The target is a PAAR domain-containing protein from Pluralibacter gergoviae: MPAIICLGDVTTHGGEIVSVSSTMFIDGIQVALIGDIVSCPIHGSNKIIEGAISTQENGMAVVVENCLTECGSKVISLQHHALVEE

The starting antibody Fv, numbered sequentially along each of its heavy (HC) and light (LC) chains, is: VH: EVKLEESGGGLVQPGGSMKLSCATSGFDFDKFRMDWVRQSPEKGLEWVAEILKVRNVVATYYAESVKGRFTISRDDSKRRVYLQMNTLRAEDTGIYYCTGRGMSHGALIYWGQGTLVTVSA VL: DVVMTQTPLSLPVSLGNQASISCRSSQSFLKGLANNIVHWYLQKPGQSPKLLIYKISERFSGVPDRFSGSGSGTDFTLKISRVEAEDLGVYFCSQEYGDEATFGSGTKLEIK

Predicted structure:
Amino acid sequence: MPAIICLGDVTTHGGEIVSVSSTMFIDGIQVALIGDIVSCPIHGSNKIIEGAISTQENGMAVVVENCLTECGSKVISLQHHALVEE
Amino acid sequence: EVKLEESGGGLVQPGGSMKLSCATSGFDFDKFRMDWVRQSPEKGLEWVAEILKVRNVVATYYAESVKGRFTISRDDSKRRVYLQMNTLRAEDTGIYYCTGRGMSHGALIYWGQGTLVTVSA
Amino acid sequence: DVVMTQTPLSLPVSLGNQASISCRSSQSFLKGLANNIVHWYLQKPGQSPKLLIYKISERFSGVPDRFSGSGSGTDFTLKISRVEAEDLGVYFCSQEYGDEATFGSGTKLEIK
Repeated sequence: MPAIICLGDVTTHGGEIVSVSSTMFIDGIQVALIGDIVSCPIHGSNKIIEGAISTQENGMAVVVENCLTECGSKVISLQHHALVEE
Repeated sequence: EVKLEESGGGLVQPGGSMKLSCATSGFDFDKFRMDWVRQSPEKGLEWVAEILKVRNVVATYYAESVKGRFTISRDDSKRRVYLQMNTLRAEDTGIYYCTGRGMSHGALIYWGQGTLVTVSA
Repeated sequence: DVVMTQTPLSLPVSLGNQASISCRSSQSFLKGLANNIVHWYLQKPGQSPKLLIYKISERFSGVPDRFSGSGSGTDFTLKISRVEAEDLGVYFCSQEYGDEATFGSGTKLEIK
């Protein structure tokens, strides 16, 4: 089960999710949806283009680990990797 | 001077296992995405696997042709990258290069000299 | 699964002449984003590949200005304005969308 992505999580390009639109929180951190914004040091600001079909808010899928962005990066969860290892 | 030196290649039978090692020096290993790329006459250059570390999270990625059979790993204290190869097939034969990608553009900046893996009955 | 198709596979050239190598991707890359994922490598005889051009048109450190890259969409080109003996070898284009690099089959540049 892939980890849910939240504000401040990172990408394979060294980027970061910087703007999110959901009203859902995990451990006090907003959950990312399709269309939310990453800041990529290689490619600039761009959108997350994939999400989990099964979980939506207002028709926008929740983003999970390894979902793609417009620039081809993959999103990585900082929190759920740490939680799983504990 | 940047150096990447692969080792561990050789002859192996189909279904066998082999572990490749890459010793690195001369660059900031902790800041680089590390990849294995292989080369054969039949398929040319073929990306195999990548390992990167972002804020203490290790992420690994594999080509579909090797997923479930190969495992990439790294030892940051020794500045080494490894590729464990299981259930080897004839089509895995080739020269295996250890490579490094910079964070600023993603291109494969550093290449080792390669180690030959031959999978033959 | 992006395929990068190079033409020609073999390119005999006289020293001092221009060479042009074409690379076509099976998928169209988004406009400005495509400029950041296409690269070129040179593998000289007996050596491993080395980075030549990155981000379509940026020369890597130490690469002479007779090398130039261009392209957009699905079509990318590497040009060598005046071929020298040290330029001989196999040229590969690549792309890395989704961080899963794929390479063209290579173009062997050789003396005519």

All structures and binding effects described here come from computation, not measurement.

In the LC L33->V mutant, the predicted bond with the target is about as strong as in the starting design. Leucine in this CDR-L1 position packs against target H43, E70 and C71, whereas the shorter valine meets N46 and E70. One set of contacts apparently substitutes for the other, and the change is not kept.

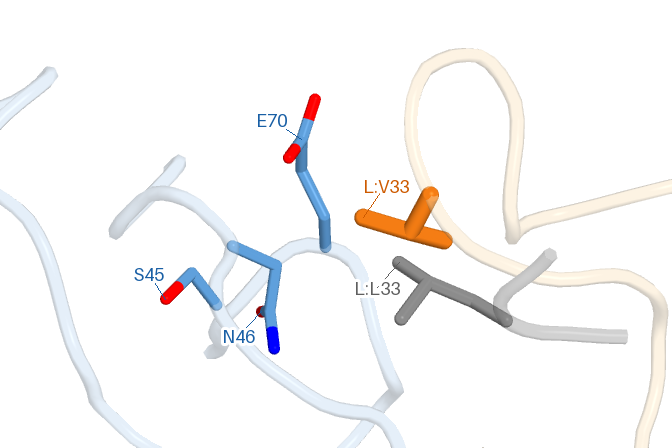
LC L33->V near target S45, N46 and E70, with the old side chain in gray, the new one in orange and target residues in blue. The close-ups each come from a single predicted structure, whose polar contacts are dashed; the text goes by what most predictions agree on, which may be fewer bonds.

The LC D99->A mutant is predicted to be a worse binder than the best design so far, still the starting one. The CDR-L3 aspartate hydrogen-bonds to target T12 and H13. Alanine's methyl group cannot do this, which may explain the decline, although the mutant has no reliably modelled position on the target.

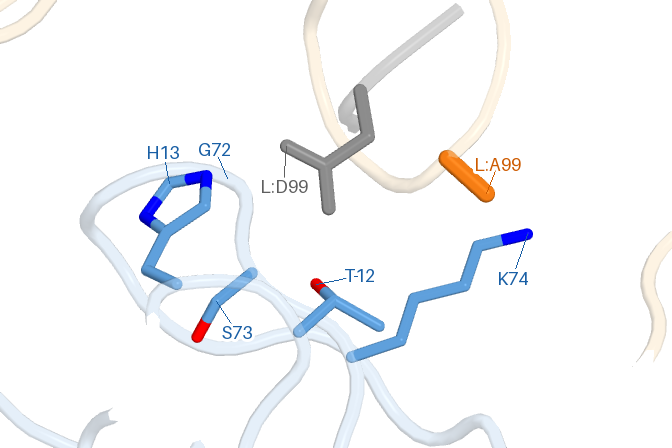
LC D99->A near target T12, H13 and K74.

For HC N56->Y, the model indicates improved binding. The CDR-H2 asparagine makes no lasting contact, but tyrosine packs against target L78 and hydrogen-bonds to its backbone. Neighboring HC V57 also gains packing on target I76. The long aromatic side chain seems to suit this spot by offering both a nonpolar face and a hydroxyl group. This mutant becomes the best design so far.

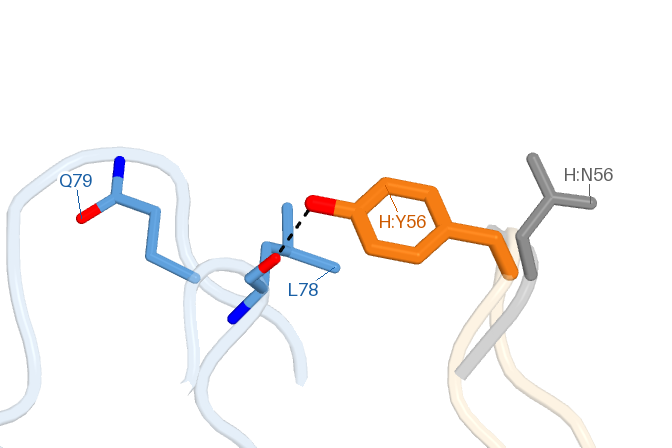
HC N56->Y near target L78 and Q79.

If you make LC G32->P in this binder, predicted binding stays about the same. Neither residue steadily touches the target, though nearby LC L30 loses its packing on target E70. CDR-L1 appears to tolerate proline's restricted backbone without benefiting from it, and glycine stays.

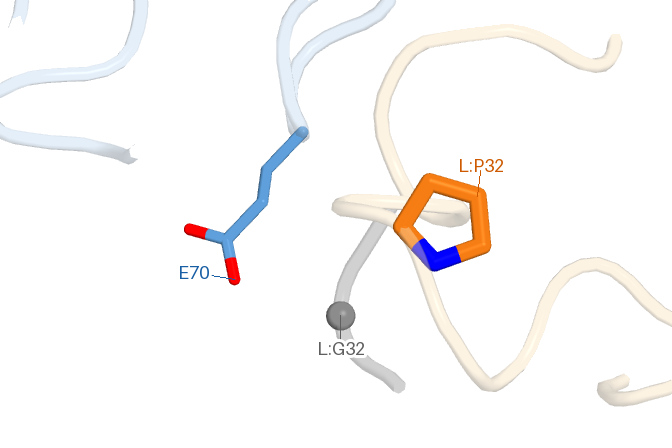
LC G32->P near target E70.

The LC Y97->W/G98->S mutant is expected to bind far more loosely than the best design so far. In CDR-L3, the tyrosine packs on target C71 and G72 and hydrogen-bonds to the backbone of T69. The glycine's own backbone bonds to that of target G72, and also to K74. Enlarging both residues may disrupt this close fit, but the mutant's pose is uncertain and the two effects cannot be separated.

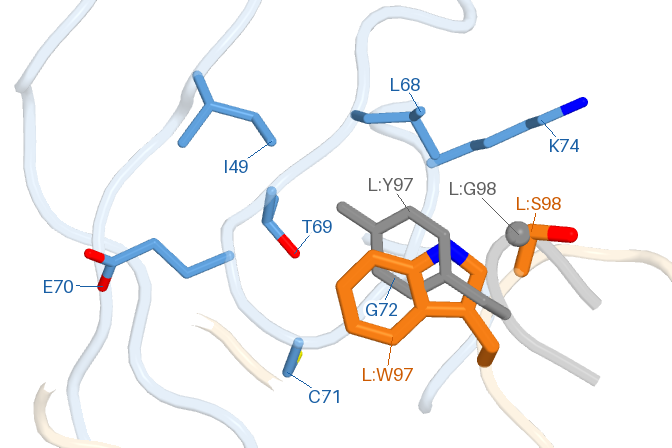
LC Y97->W/G98->S near target T69, C71, G72 and K74.

With HC S104->H/LC L30->S, the modelled bond is weaker than in the best design so far. The CDR-H3 serine only grazes target I42, and histidine does little more, brushing P41 and I42. Serine at LC 30 gives up leucine's packing on target E70. Although LC D99 gains packing on target T12, LC N36 loses target H43, and LC Y97 loses its contacts with target T69 and C71. The light chain's hold seems to loosen, but either change could be responsible.

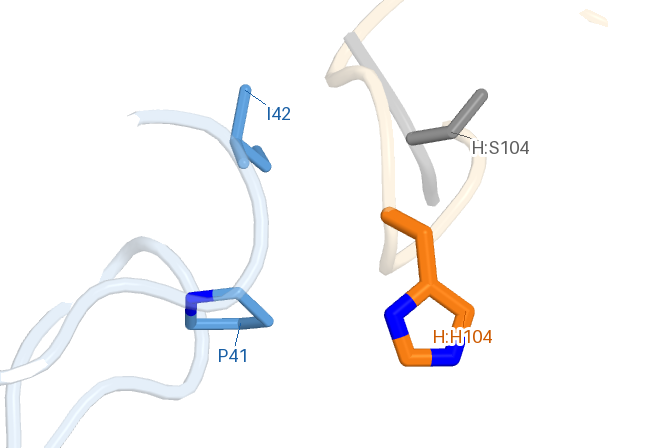
HC S104->H near target P41 and I42.

The LC L33->V/D99->I mutant is predicted to be a worse binder than the best design so far. Valine packs on target H43 and C71 instead of E70 and C71, and the LC Y97 hydrogen bond moves from the target's T69 backbone to that of E70. Isoleucine packs on target T12 and K74 but cannot reproduce aspartate's bonds to T12 and H13. Since valine alone was neutral earlier, the nonpolar replacement at LC 99 is the likelier cause.

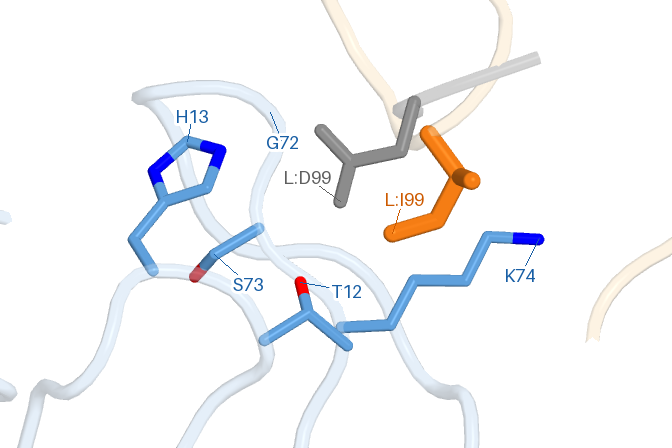
LC D99->I near target T12, H13 and K74.

For LC G98->L, the model indicates severely impaired binding, and it finds no dependable pose. Glycine lets the loop come close enough for its backbone to bond to target G72 and K74. A side chain here probably crowds the target or alters the loop's shape, which could also account for the earlier mutant containing serine.

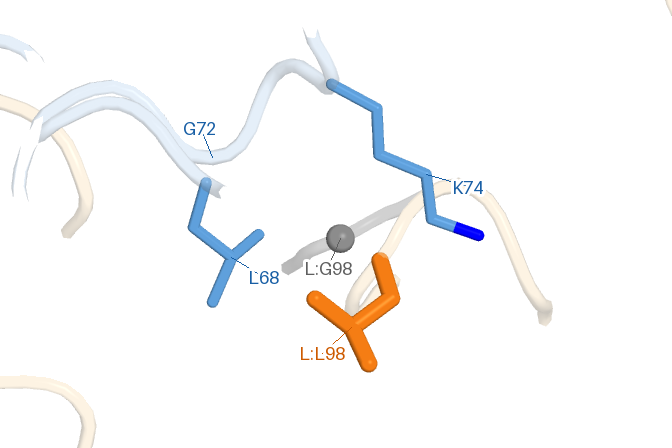
LC G98->L near target L68, G72 and K74.

If you make HC V57->D/LC E100->W, predicted binding drops sharply. Aspartate places a charge where valine packs against nonpolar target I76. Tryptophan adds bulk in place of a CDR-L3 glutamate that forms a salt bridge with target K74 in the starting design, though it has no steady contact in the best design so far. Either could be harmful, and the uncertain pose does not distinguish them.

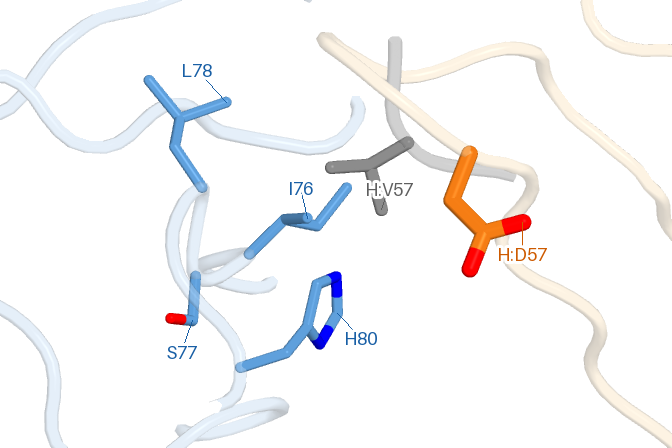
HC V57->D near target I76, S77 and L78.

The LC N36->R/Y97->W mutant is expected to bind more loosely than the best design so far. Arginine loses the CDR-L1 asparagine's packing on target H43. Tryptophan still packs on target C71 and G72 but lacks tyrosine's hydroxyl, and the bond to the T69 backbone disappears. Elsewhere, LC E96 gains a hydrogen bond to target H13 while LC L30 loses target E70. Preserving aromatic packing at LC 97 is apparently not enough for this pair.

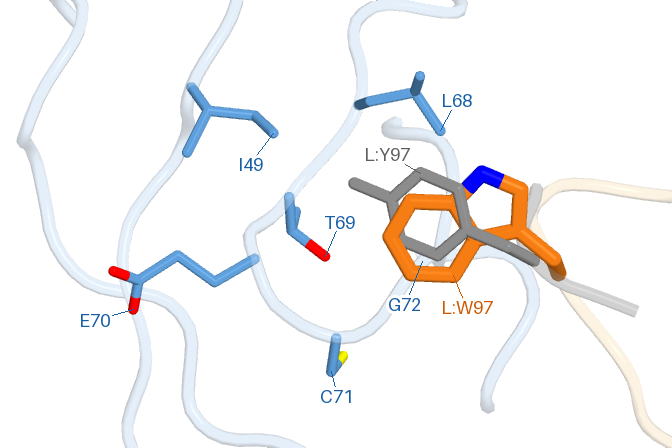
LC Y97->W near target T69, C71 and G72.

In the HC R55->Y/LC L33->A mutant, the predicted bond is much weaker than in the best design so far. The CDR-H2 arginine lies against target V10 and L78 and forms a salt bridge with E16, which tyrosine cannot make. Alanine offers less surface than leucine for packing on target E70 and C71. Both losses may contribute, but no trustworthy pose emerges to show it.

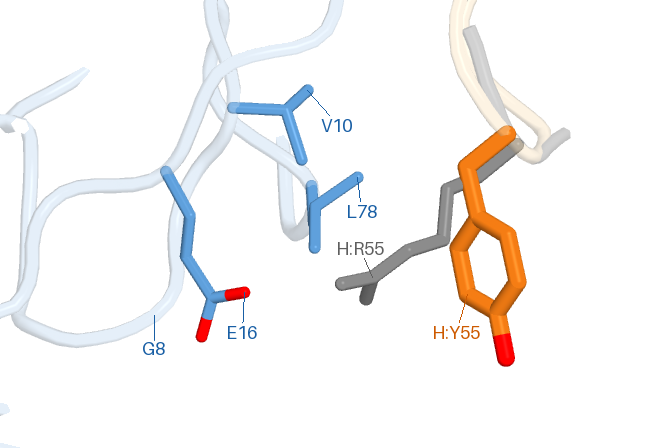
HC R55->Y near target V10, E16 and L78.

The LC L30->T/Y97->K mutant is predicted to be a far worse binder than the best design so far, and its placement is unresolved. Threonine shortens a side chain that packs on target E70. Lysine substitutes a flexible, charged chain for the tyrosine that meets target T69, C71 and G72. Losing the ring is a plausible cause, though neither change is tested alone.

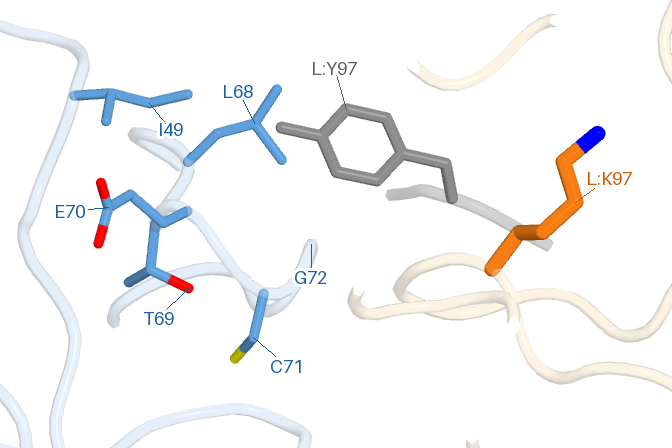
LC Y97->K near target T69, C71 and G72.

For HC G106->E/LC G32->P, the model indicates improved binding. The CDR-H3 glycine has no lasting contact, whereas glutamate reaches target H13 and hydrogen-bonds to it, a natural pairing of carboxylate and imidazole. Proline again makes no steady contact, and LC L30 again loses target E70. Because proline alone was neutral in the same design, glutamate probably supplies the gain. Both changes are carried forward.

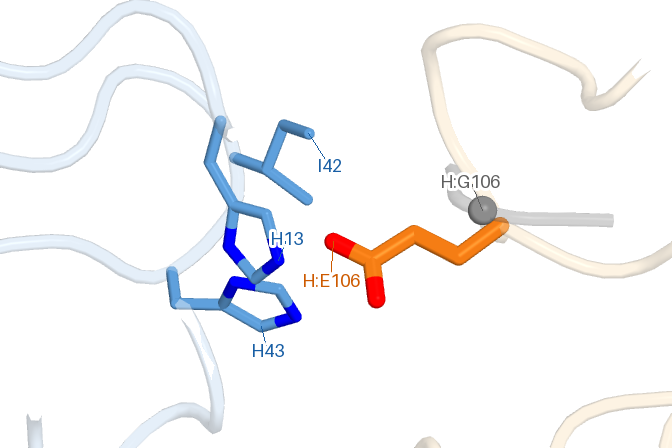
HC G106->E near target H13, I42 and H43.

If you make LC L33->V/D99->Y in this new design, predicted binding falls steeply and the pose becomes unreliable. Leucine now packs on target N46 and C71, while aspartate still bonds to T12 and H13. Given the earlier tolerance of valine, suspicion falls on tyrosine, which removes the carboxylate and may be too large for the site.

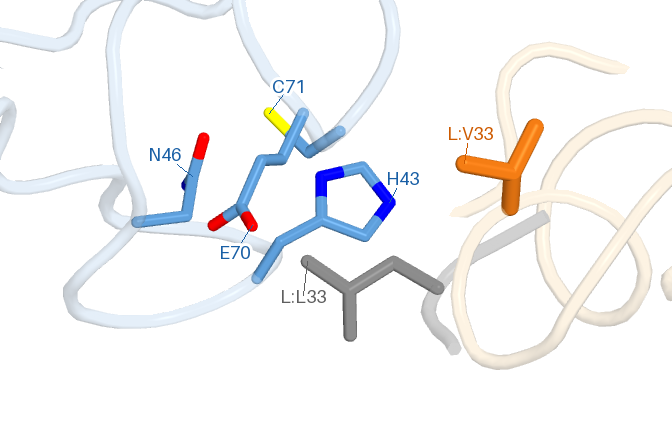
LC L33->V near target H43, N46, E70 and C71.

The HC R33->H/LC L33->V mutant is expected to bind more tightly than the best design so far. The CDR-H1 arginine only skims target T12 and H13, but the compact histidine packs on T12 and hydrogen-bonds to its backbone. Valine keeps target N46 and C71 and adds E70. HC V54 gains packing on target T12, and HC M103 on target I42. Meanwhile, LC G98 loses its bond to target G72, and LC D99 its bonds to target T12 and H13, so these bonds are not indispensable. Histidine may drive the improvement, but it is never tested alone. Both changes are kept.

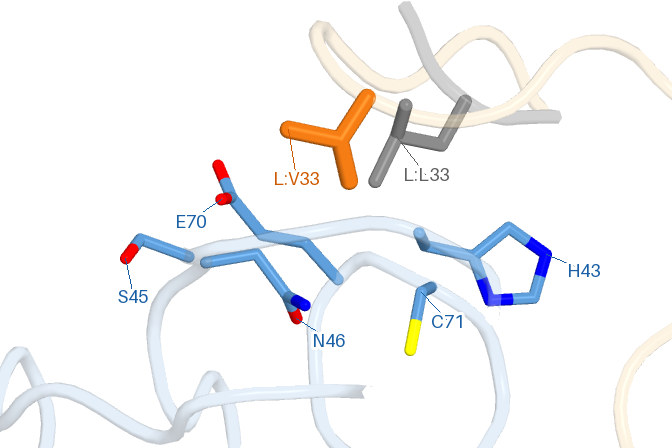
LC L33->V near target N46, E70 and C71.

In the LC V33->I mutant, the predicted bond is about as strong as in the best design so far. Isoleucine packs only on target C71, giving up N46 and E70, so the contacts do not explain the even result. Valine stays.

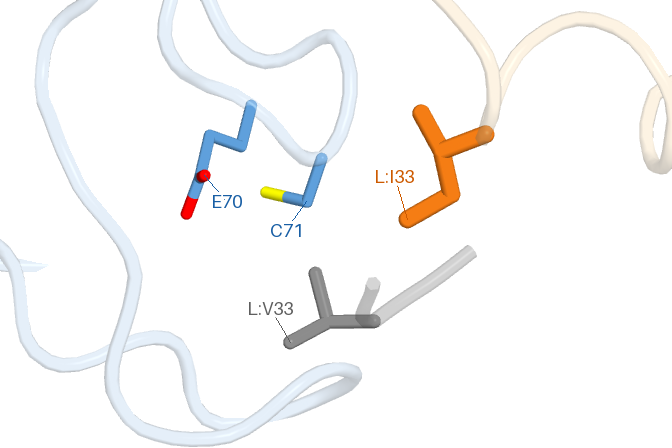
LC V33->I near target E70 and C71.

The best design overall carries HC R33->H/N56->Y/G106->E and LC G32->P/L33->V. It has a confidently modelled interface and is predicted to bind far better than the starting design: VH: EVKLEESGGGLVQPGGSMKLSCATSGFDFDKFHMDWVRQSPEKGLEWVAEILKVRYVVATYYAESVKGRFTISRDDSKRRVYLQMNTLRAEDTGIYYCTGRGMSHEALIYWGQGTLVTVSA VL: DVVMTQTPLSLPVSLGNQASISCRSSQSFLKPVANNIVHWYLQKPGQSPKLLIYKISERFSGVPDRFSGSGSGTDFTLKISRVEAEDLGVYFCSQEYGDEATFGSGTKLEIK

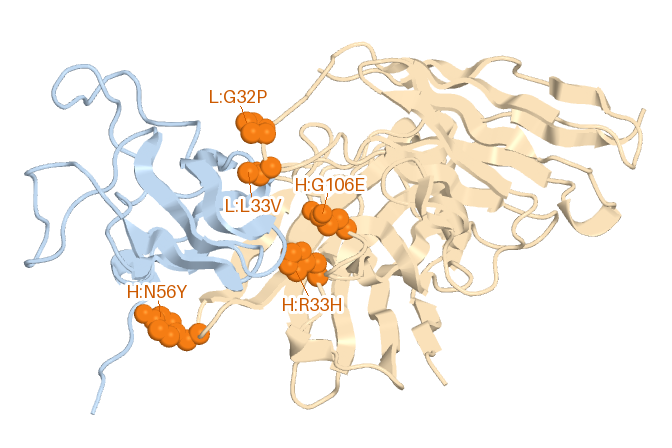
The final complex, with the target in pale blue, the binder in pale orange and side chains that differ from the start as orange spheres.

The predictions favor a binder that covers the target's nonpolar V10, I76 and L78 with CDR-H2, using tyrosine at HC 56 for packing and a backbone hydrogen bond, flanked by HC V54, R55 and V57. Around target T12, they favor compact histidine at HC 33, supported by HC L52 and Y61. An acidic side chain at HC 106 suits the target's histidines, bonding first to H13 and, in the final design, to H43.

Along target T69 to G72, the predictions favor tyrosine at LC 97, glycine at LC 98 and a medium-sized aliphatic residue at LC 33. Acidic residues are best retained at LC 100, which pairs with target K74 in the final design, and at LC 99, where every mutant with a replacement fares worse even though aspartate's hydrogen bonds eventually lapse. The clearest things to avoid are bulk at LC 98 and loss of the LC 99 carboxylate. Paired changes also caution, less decisively, against replacing LC Y97, removing the positive charge at HC 55 or introducing a negative one at HC 57.